A lone tryptophan sits in a loop at the binding site, among glycines, a proline and a scatter of acidic and basic side chains. The target was HisH, a subunit of imidazole glycerol phosphate synthase from Alphaproteobacteria.

Target sequence: MKLVIIDYGSGNLRSVENAFRKSIIDNKFRINIEITNDLVSIRNGDFIVLPGVGSFPDCKRGLKDINGLIETLSNQVLYKQKPFLGICVGMQLMVDYSLEKIKTPGFGWLKGYLKKINVSGKDYLGRKYKIPHMGWNNLKFLDKNNPILKNIKNDEQFYFVHSYYLTKCLEKEVLAKTVYSHDIPAIIGEKNYYGVQFHPEKSSFAGQKFISNWIRL

The starting design was a 71-residue minibinder: MSRREQLRARIQVLYAILQKKRERARANPGNPELQEDLREFAEFMIEEVARDNGLTPEEVRELLREFAREQ

A model of the two together, with the target as the first chain:
């Protein structure tokens, strides 16, 4: 089988590749990894990973600059039902739109939009909340029975770094949240396509559990 | 892929997403936000497809209607 990591000029491509390679080796999966923007290679892949860092509009532009890429991704995910994981901005692109910088449409696969994190007050250690939400945080599970959450404990932490968050999600499409001043969707998805606000490639052992759970779906 | 093939693929994908949103709204009649989501997303994407292809929004709507009749 082949796992493709989409290279559209954004994302921590080598870190994502290394994290997936570690999970593949450790679990003895028979999966080869390819970092690519070639549409034929994407159509021949069995798993699709869409990373993304930076701004939503810049990531959207990077995808659009590769003719036919968004349409190919949508076809492979929605019609061919290939496993898909969006990471950080890659997750954000799965929803209807973002208000970051300029209102920009996403893929429209899942309900919601991105708005700037609005924080007030102090955390349980008396520290002021800041933007971006940057650092380690745990998950609150909304769908504990989902296999993607298998063996992830309540106190395990994932690495977050983002200034915009999903709102107006459909409840059944949110699998987990995190708390940073208020509730923030952390894992979204349905069927074969999922997204995470955190960076599993930077989340140590918890990230590895998540990656192996996603591959096994 | 030719420009015409790319446009057809964009229309096909846009149609699929709009159908998904329409079915969601029909299944949840007590949530009027879902109908508004559908209208806003459709307008947004129709305008983007139009700009990207040198078309008017009405020309994109007609392409969507033609695609729908083929289904």
């Amino acid at each position: 089988m082949k796992l493709v990591i989409i290279d559209y000029g954004s994302g921590n491509l080598r870190s994502v590749e290394n994290a997936f390679r570690k999970s593949i080796i450790d679990n003895k999966f028979r999966i080869n990894i390819e970092i690519t923007n070639d549409l034929v290679s994407i159509r021949n892949g069995d798993f699709i990973v869409l990373p993304g860092v930076g701004s939503f509009p810049d990531c959207k532009r990077g995808l659009k600059d590769i003719n036919g890429l968004i349409e190919t991704l949508s076809n492979q995910v929605l019609y061919k039902q290939k496993p898909f994981l969006g990471i950080c901005v890659g997750m954000q692109l799965m929803v209807d739109y973002s208000l970051e910088k300029i209102k920009t449409p996403g893929f429209g696969w899942l309900k919601g939009y991105l708005k700037k994190i609005n924080v007030s007050g102090k955390d349980y250690l008396g520290r002021k909340y800041k933007i971006p939400h940057m650092g380690w945080n745990n998950l609150k599970f909304l769908d504990k029975n989902n296999p993607i959450l298998k063996n992830i404990k309540n106190d395990e932490q994932f690495y977050f770094v983002h200034s915009y968050y999903l709102t107006k999600c459909l409840e059944k499409e949110v699998l987990a949240k995190t708390v940073y001043s208020h509730d923030i969707p952390a894992i979204i998805g349905e069927k074969n396509y999922y997204g995470v606000q955190f960076h599993p490639e930077k989340s140590s052992f918890a990230g590895q559990k998540f990656i192996s759970n996603w591959i096994r779906l | 892929m030719s420009r015409r093939e790319q446009l057809r693929a964009r229309i096909q994908v846009l149609y699929a997403i709009l159908q998904k949103k329409r079915e969601r709204a029909r299944a949840n009649p007590g949530n009027p936000e879902l109908q508004e989501d559908l209208r806003e997303f459709a307008e947004f994407m129709i305008e983007e497809v139009a700009r990207d292809n040198g078309l008017t929004p009405e020309e994109v709507r007609e392409l969507l209607r033609e695609f729908a009749r083929e289904q």

All structures and effects on binding described here came from prediction, not from laboratory tests.

The binder's first helix ran past the target's Glu71, Tyr79 and that tryptophan, Trp109. Its second helix faced the target's Asp96, Pro105 and several lysines. Below, residues numbered 60 or higher are the target's, and the rest are the binder's. Each variant was made from the working design, the best so far.

## Variant 1: Glu48Arg

Glu48Arg was a large predicted regression from the working design. In the second helix, Glu48 had formed salt bridges with the target's Lys60 and Lys64. Arginine instead hydrogen-bonded to the Lys103 backbone and rested on Pro105, while binder Arg10 came near the similarly charged Lys64. These electrostatic changes may have contributed, but the contacts did not settle why the loss was so large.

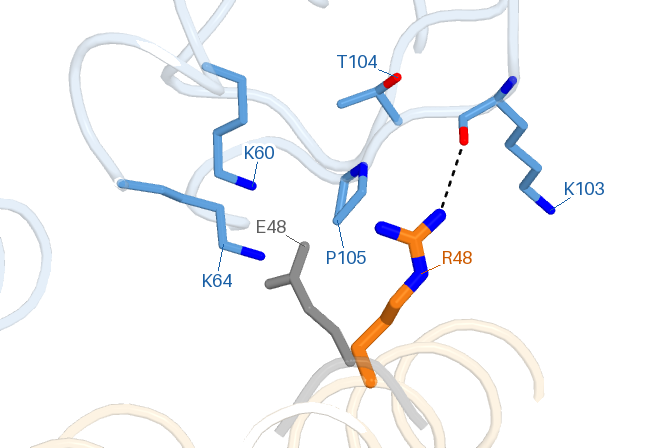
Glu48Arg near Lys60, Lys64 and Pro105, with the old side chain gray, the new one orange and target residues blue. Here and below, any dashes link polar atoms that lie close in one sampled model; a bond that most other predictions lack is treated as absent in the text.

## Variant 2: Lys21Glu, Met45Arg, Glu48Ser

Where Lys21Glu, Met45Arg and Glu48Ser were made, predicted affinity slipped. Position 21, in the first helix, gained a salt bridge to Lys111 but now set an acid beside its former partner, Asp96. Arg45 traded contact with Pro105 for a hydrogen bond to the Gly106 backbone, and Ser48 reached neither Lys60 nor Lys64. No replacement could be blamed individually.

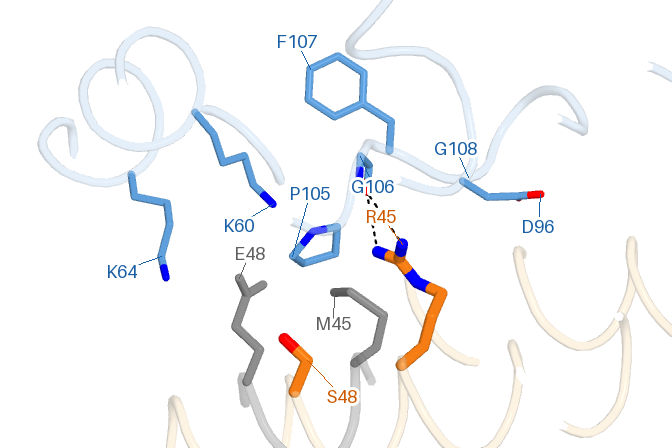
Met45Arg and Glu48Ser with target Lys60, Lys64, Pro105 and Gly106.

## Variant 3: Phe41Thr

Against the working design, Phe41Thr lost on predicted affinity. The ring had lain across Asp96 and Gly108, whereas threonine reached only Asp96. Binder Met45 also left Pro105, and Asp37 lost its salt bridge to Lys111. A small polar side chain probably covered this loop poorly.

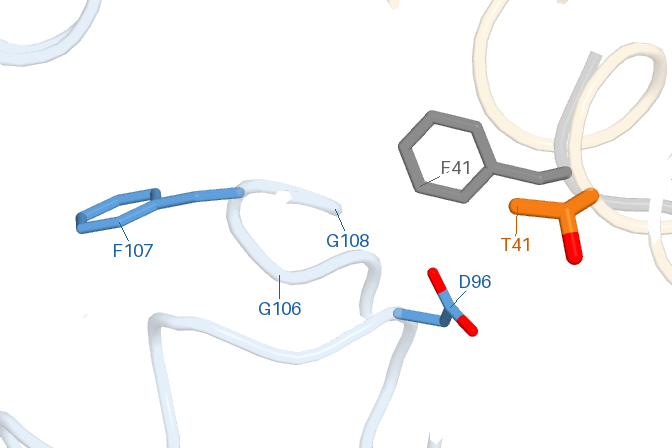
Phe41Thr beside target Asp96 and Gly108.

## Variant 4: Ala9Met, Asp37Thr, Glu48Arg

Together, Ala9Met, Asp37Thr and Glu48Arg were a large computed step backward. Methionine touched Glu71 as alanine had. Thr37 gave up the Lys111 salt bridge and only grazed that lysine and Asp96, while Arg48 put positive charge near Lys64. Their separate effects remained unknown.

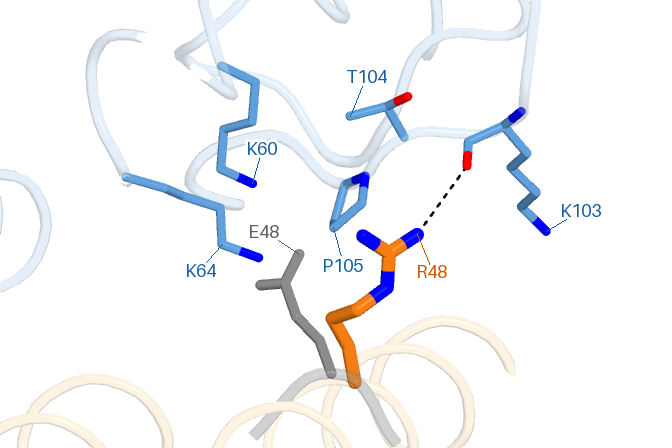
Glu48Arg with target Lys60, Lys64 and Pro105.

## Variant 5: Gln6Asn

With Gln6Asn, predicted affinity was essentially preserved. Glutamine had only brushed Asn67, and the shorter amide brushed Asn67 and Gly68. Position 6 seemed peripheral, and the working design stayed unchanged.

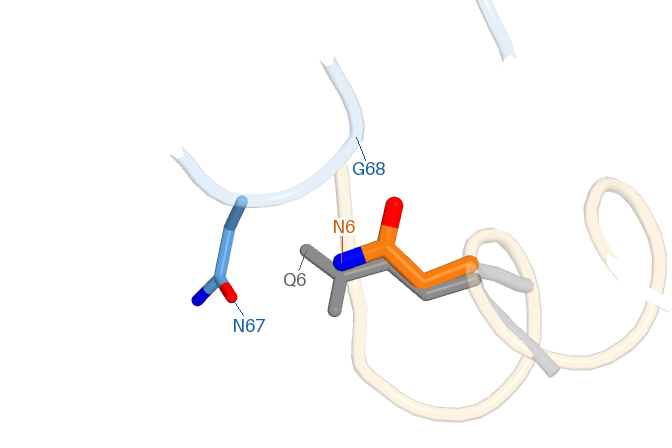
Gln6Asn beside target Asn67 and Gly68.

## Variant 6: Arg24Gln, Glu48Gly, Asp52Trp

The variant with Arg24Gln, Glu48Gly and Asp52Trp lost on modelled affinity. Gln24 stayed against Leu170 but exchanged the Glu173 salt bridge for a hydrogen bond. Gly48 made no stable contact, and Trp52 leaned on Lys64 without pairing with its charge. Removing these charge pairs together was a plausible cause, and glycine also tends to weaken helices.

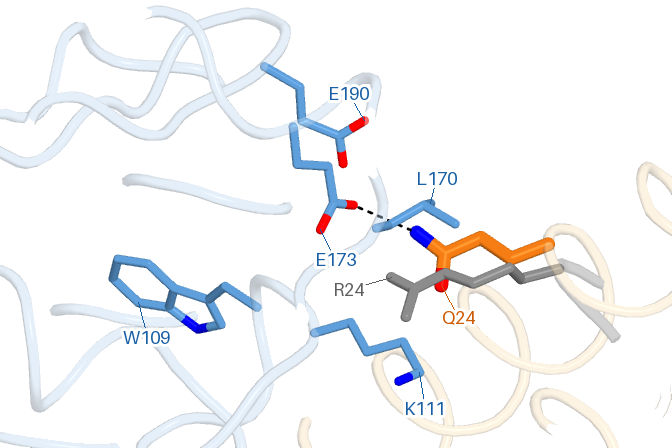
Arg24Gln near target Leu170 and Glu173.

## Variant 7: Arg10Gln, Asp37Glu, Glu48Tyr

Arg10Gln, Asp37Glu and Glu48Tyr amounted to a predicted regression. Gln10 touched Glu71 without arginine's salt bridge. Glu37 kept the pairing with Lys111, although binder Glu33 lost its own. Tyr48 replaced its lysine salt bridges with a hydrogen bond to Lys64 and contact with Pro105. The loss could not be assigned to one position.

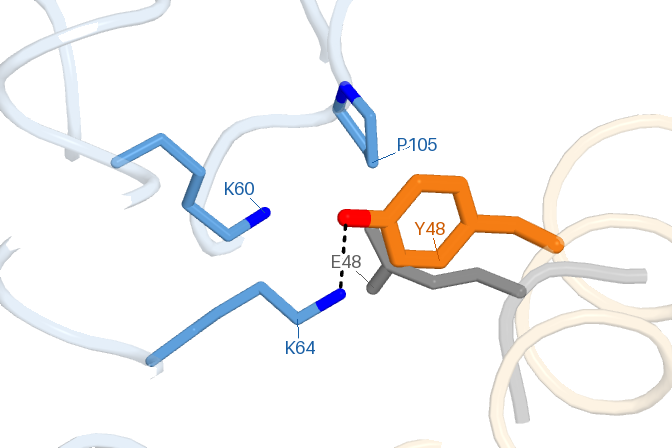
Glu48Tyr with target Lys60, Lys64 and Pro105.

## Variant 8: Lys21Arg, Phe41Leu, Phe44Met

Where Lys21Arg, Phe41Leu and Phe44Met were combined, expected affinity held about level. Arg21 kept the Asp96 salt bridge and added hydrogen bonds to the Gly108 and Leu110 backbone. Leu41 lost Gly108, while Met44 retained Tyr97 and Pro105 but lost Lys103 and Thr104. Hydrophobic substitutes may have sufficed, or gains may have masked losses. None was carried forward.

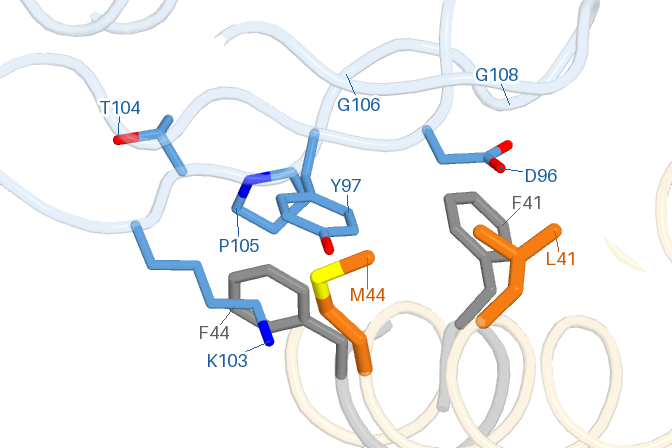
Phe44Met and Phe41Leu with target Asp96, Tyr97, Pro105 and Gly108.

## Variant 9: Ile17Tyr

Against the working design, Ile17Tyr lost heavily on predicted affinity. Isoleucine, midway along the first helix, had nestled against Gly108 and Trp109. Tyrosine made only glancing contact with Phe107 and Trp109, suggesting that its long, rigid side chain could not settle into the same space.

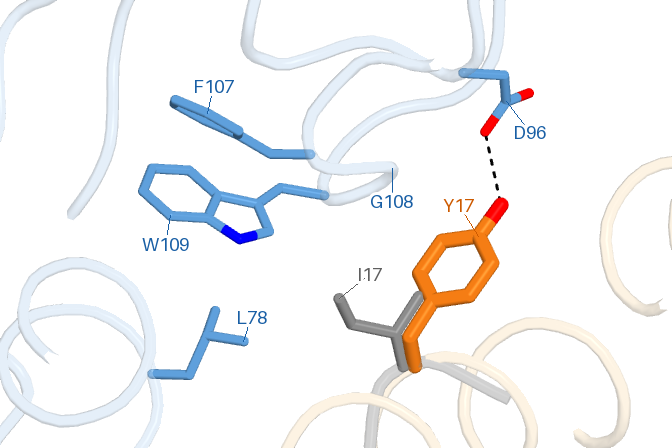
Ile17Tyr beside target Phe107, Gly108 and Trp109.

## Variant 10: Asp37Asn

Asp37Asn was a predicted improvement on the working design. Aspartate, in the second helix, had paired with Lys111 but sat close to the negative Asp96. Asparagine, similar in shape but neutral, hydrogen-bonded to Asp96 and still touched Lys111. Binder Lys20 also gained a hydrogen bond to the Trp109 backbone. Turning repulsion into a hydrogen bond apparently outweighed the lost salt bridge, and this became the working design.

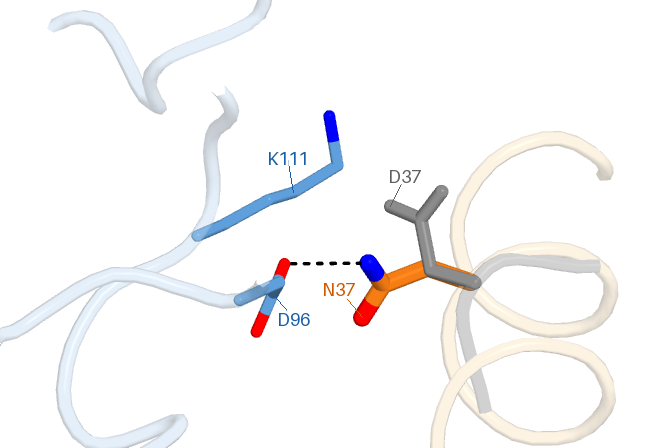
Asp37Asn with target Asp96 and Lys111.

## Variant 11: Glu48Arg

When Glu48Arg was made alongside Asn37, predicted affinity was roughly preserved, and the working design was kept. Arginine again forfeited the Lys60 and Lys64 salt bridges, lying against Pro105 and near Lys64. The contacts did not explain the contrast with variant 1, but those bridges were evidently not required in every background.

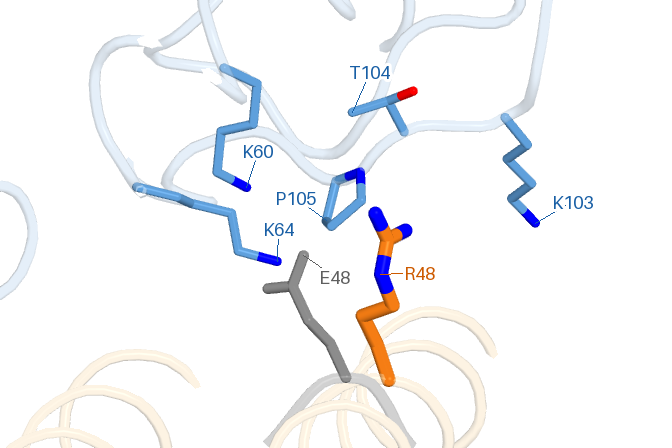
Glu48Arg near target Lys60, Lys64 and Pro105.

## Variant 12: Arg10Lys, Leu34Met, Asn37Leu

The variant carrying Arg10Lys, Leu34Met and Asn37Leu lost badly on computed affinity. Lys10 touched Glu71 without a salt bridge, and Met34 met Lys111 as leucine had. Leu37 could not hydrogen-bond to Asp96, and binder Ile17 and Lys20 both lost Trp109. A greasy side chain beside a carboxylate was one likely cost, though it was not tested alone.

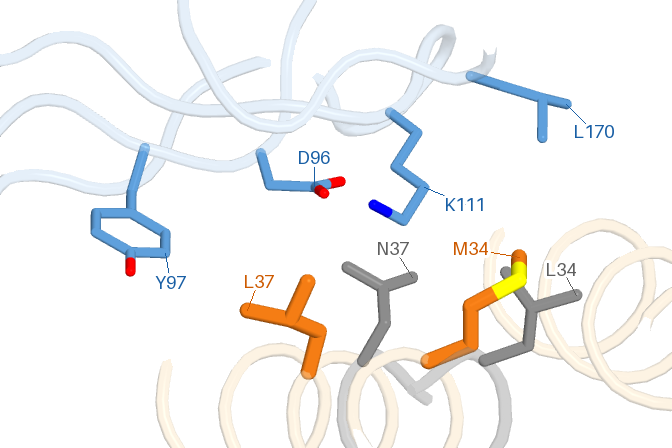
Asn37Leu and Leu34Met near target Asp96 and Lys111.

## Variant 13: Lys21Asn

Lys21Asn was a regression in predicted binding. The short, neutral amide lost the Asp96 salt bridge and only skimmed Lys111, which also lost binder Glu33 and Leu34. Lysine's reach and charge probably helped seat this region.

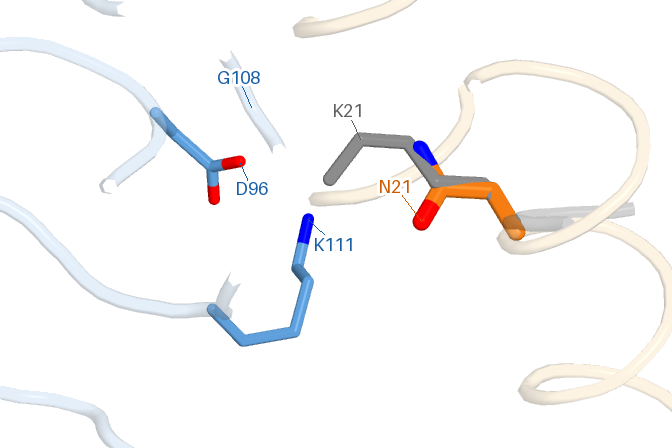
Lys21Asn with target Asp96 and Lys111.

## Variant 14: Ile17Arg, Lys20His, Leu34Phe

With Ile17Arg, Lys20His and Leu34Phe, predicted affinity fell steeply. The binder could not be placed reliably, so its new contacts were unknown. Previously Ile17 had rested on Gly108 and Trp109, Lys20 had bonded to Glu190, Tyr193 and the Trp109 backbone, and Leu34 had touched Lys111. A long, charged residue at 17 was a suspect, given variant 9, but was not isolated.

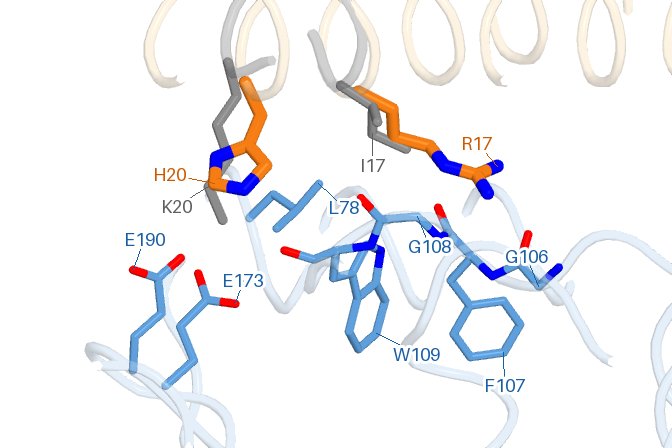
Lys20His and Ile17Arg, laid onto the earlier design's pose, near target Gly108, Trp109 and Glu190.

## Variant 15: Val13Phe

Against the working design, Val13Phe lost on expected affinity. Valine had touched Glu71 and Ser74 on a target helix. Phenylalanine kept only Ser74, and binder Gln12 and Ala16 both parted from Tyr79. The ring may have propped the two helices apart.

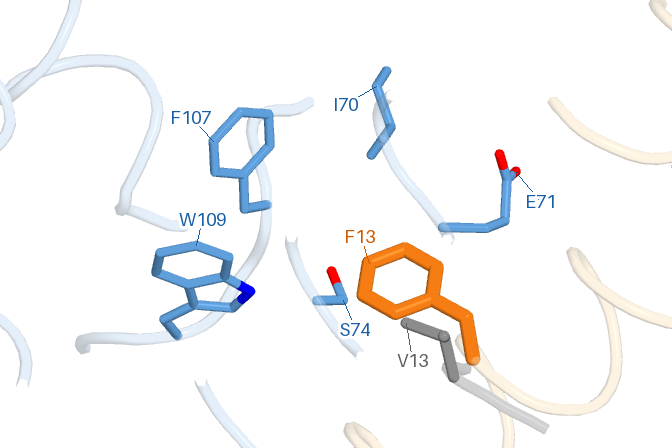
Val13Phe beside target Glu71 and Ser74.

## Variant 16: Arg10Gln, Gln12Lys, Val13Ile

Arg10Gln, Gln12Lys and Val13Ile together were a predicted improvement. Gln10 exchanged the Glu71 salt bridge for a hydrogen bond, and Lys12 stayed against Tyr79. Ile13 left Glu71 but spanned Ser74, Asn75 and Tyr79, while binder Ile17 lost Trp109. A modestly larger branched side chain may have fitted the target helix better, but the credit belonged to the set. All three entered the working design.

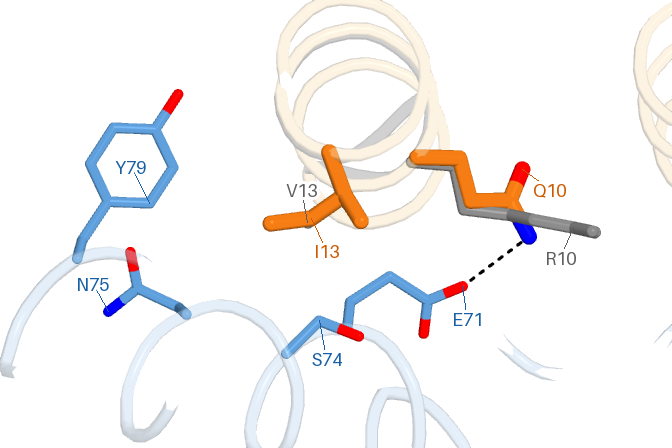
Val13Ile and Arg10Gln with target Glu71, Ser74, Asn75 and Tyr79.

## Variant 17: Lys21Arg

Where Lys21Arg was made alone, predicted affinity slipped. Arginine kept the Asp96 salt bridge and added a hydrogen bond to the Gly108 backbone. However, binder Asn37 lost its bond to Asp96, and Ile13 shifted from Asn75 and Tyr79 to Glu71. Arginine may have disturbed contacts that did not yet exist in variant 8, where it was part of a tie.

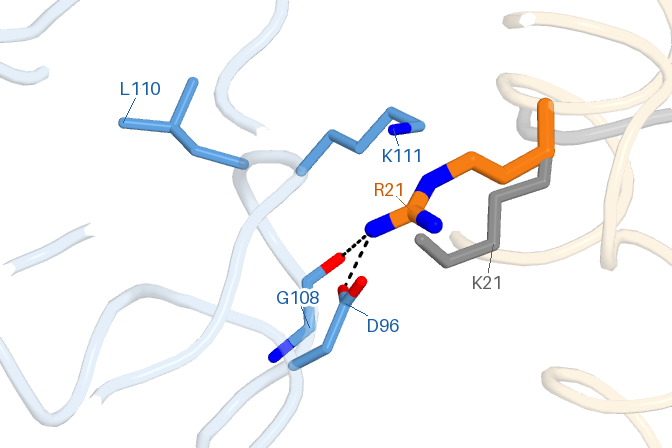
Lys21Arg near target Asp96 and Gly108.

## What the target wants

The best design overall was variant 16, carrying Arg10Gln, Gln12Lys, Val13Ile and Asp37Asn. It was predicted to bind better than the start, with a confidently modelled interface.

Final sequence: MSRREQLRAQIKILYAILQKKRERARANPGNPELQENLREFAEFMIEEVARDNGLTPEEVRELLREFAREQ

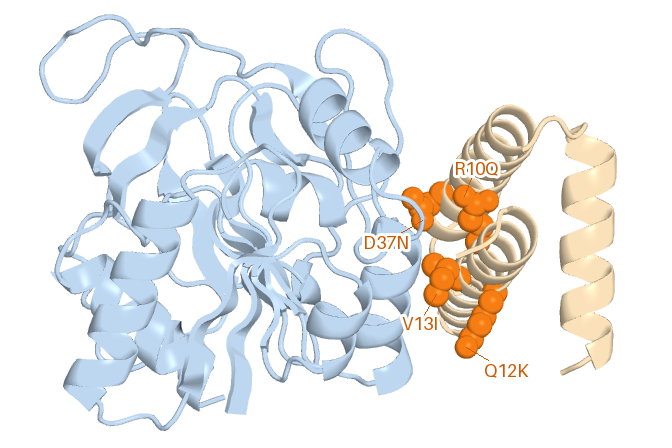
The final complex, with the target pale blue, the binder pale orange and side chains differing from the start as orange spheres.

Along the binder's first helix, the predictions favored branched aliphatic side chains: isoleucine at 17 against the target's Gly108, and isoleucine at 13 against Ser74, Asn75 and Tyr79, accompanied by Gln10 and Lys12. Around the target's Asp96, they favored lysine at 21 and a neutral hydrogen-bond donor at 37, where asparagine gave the only gain traced to a single replacement.

On the second helix, they favored substantial hydrophobic side chains at 41 and 44, covering the target's Gly108, Tyr97 and Pro105. Lys20, Arg24 and Asp52 paired with the target's Glu190, Glu173 and Lys64 respectively, though none was tested alone. Glutamate at 48 was the safer choice, but its predicted importance depended on the background.

The predictions argued against aromatic rings at 13 or 17, a small polar residue at 41, losing the lysine at 21, and placing an acid close to the target's Asp96.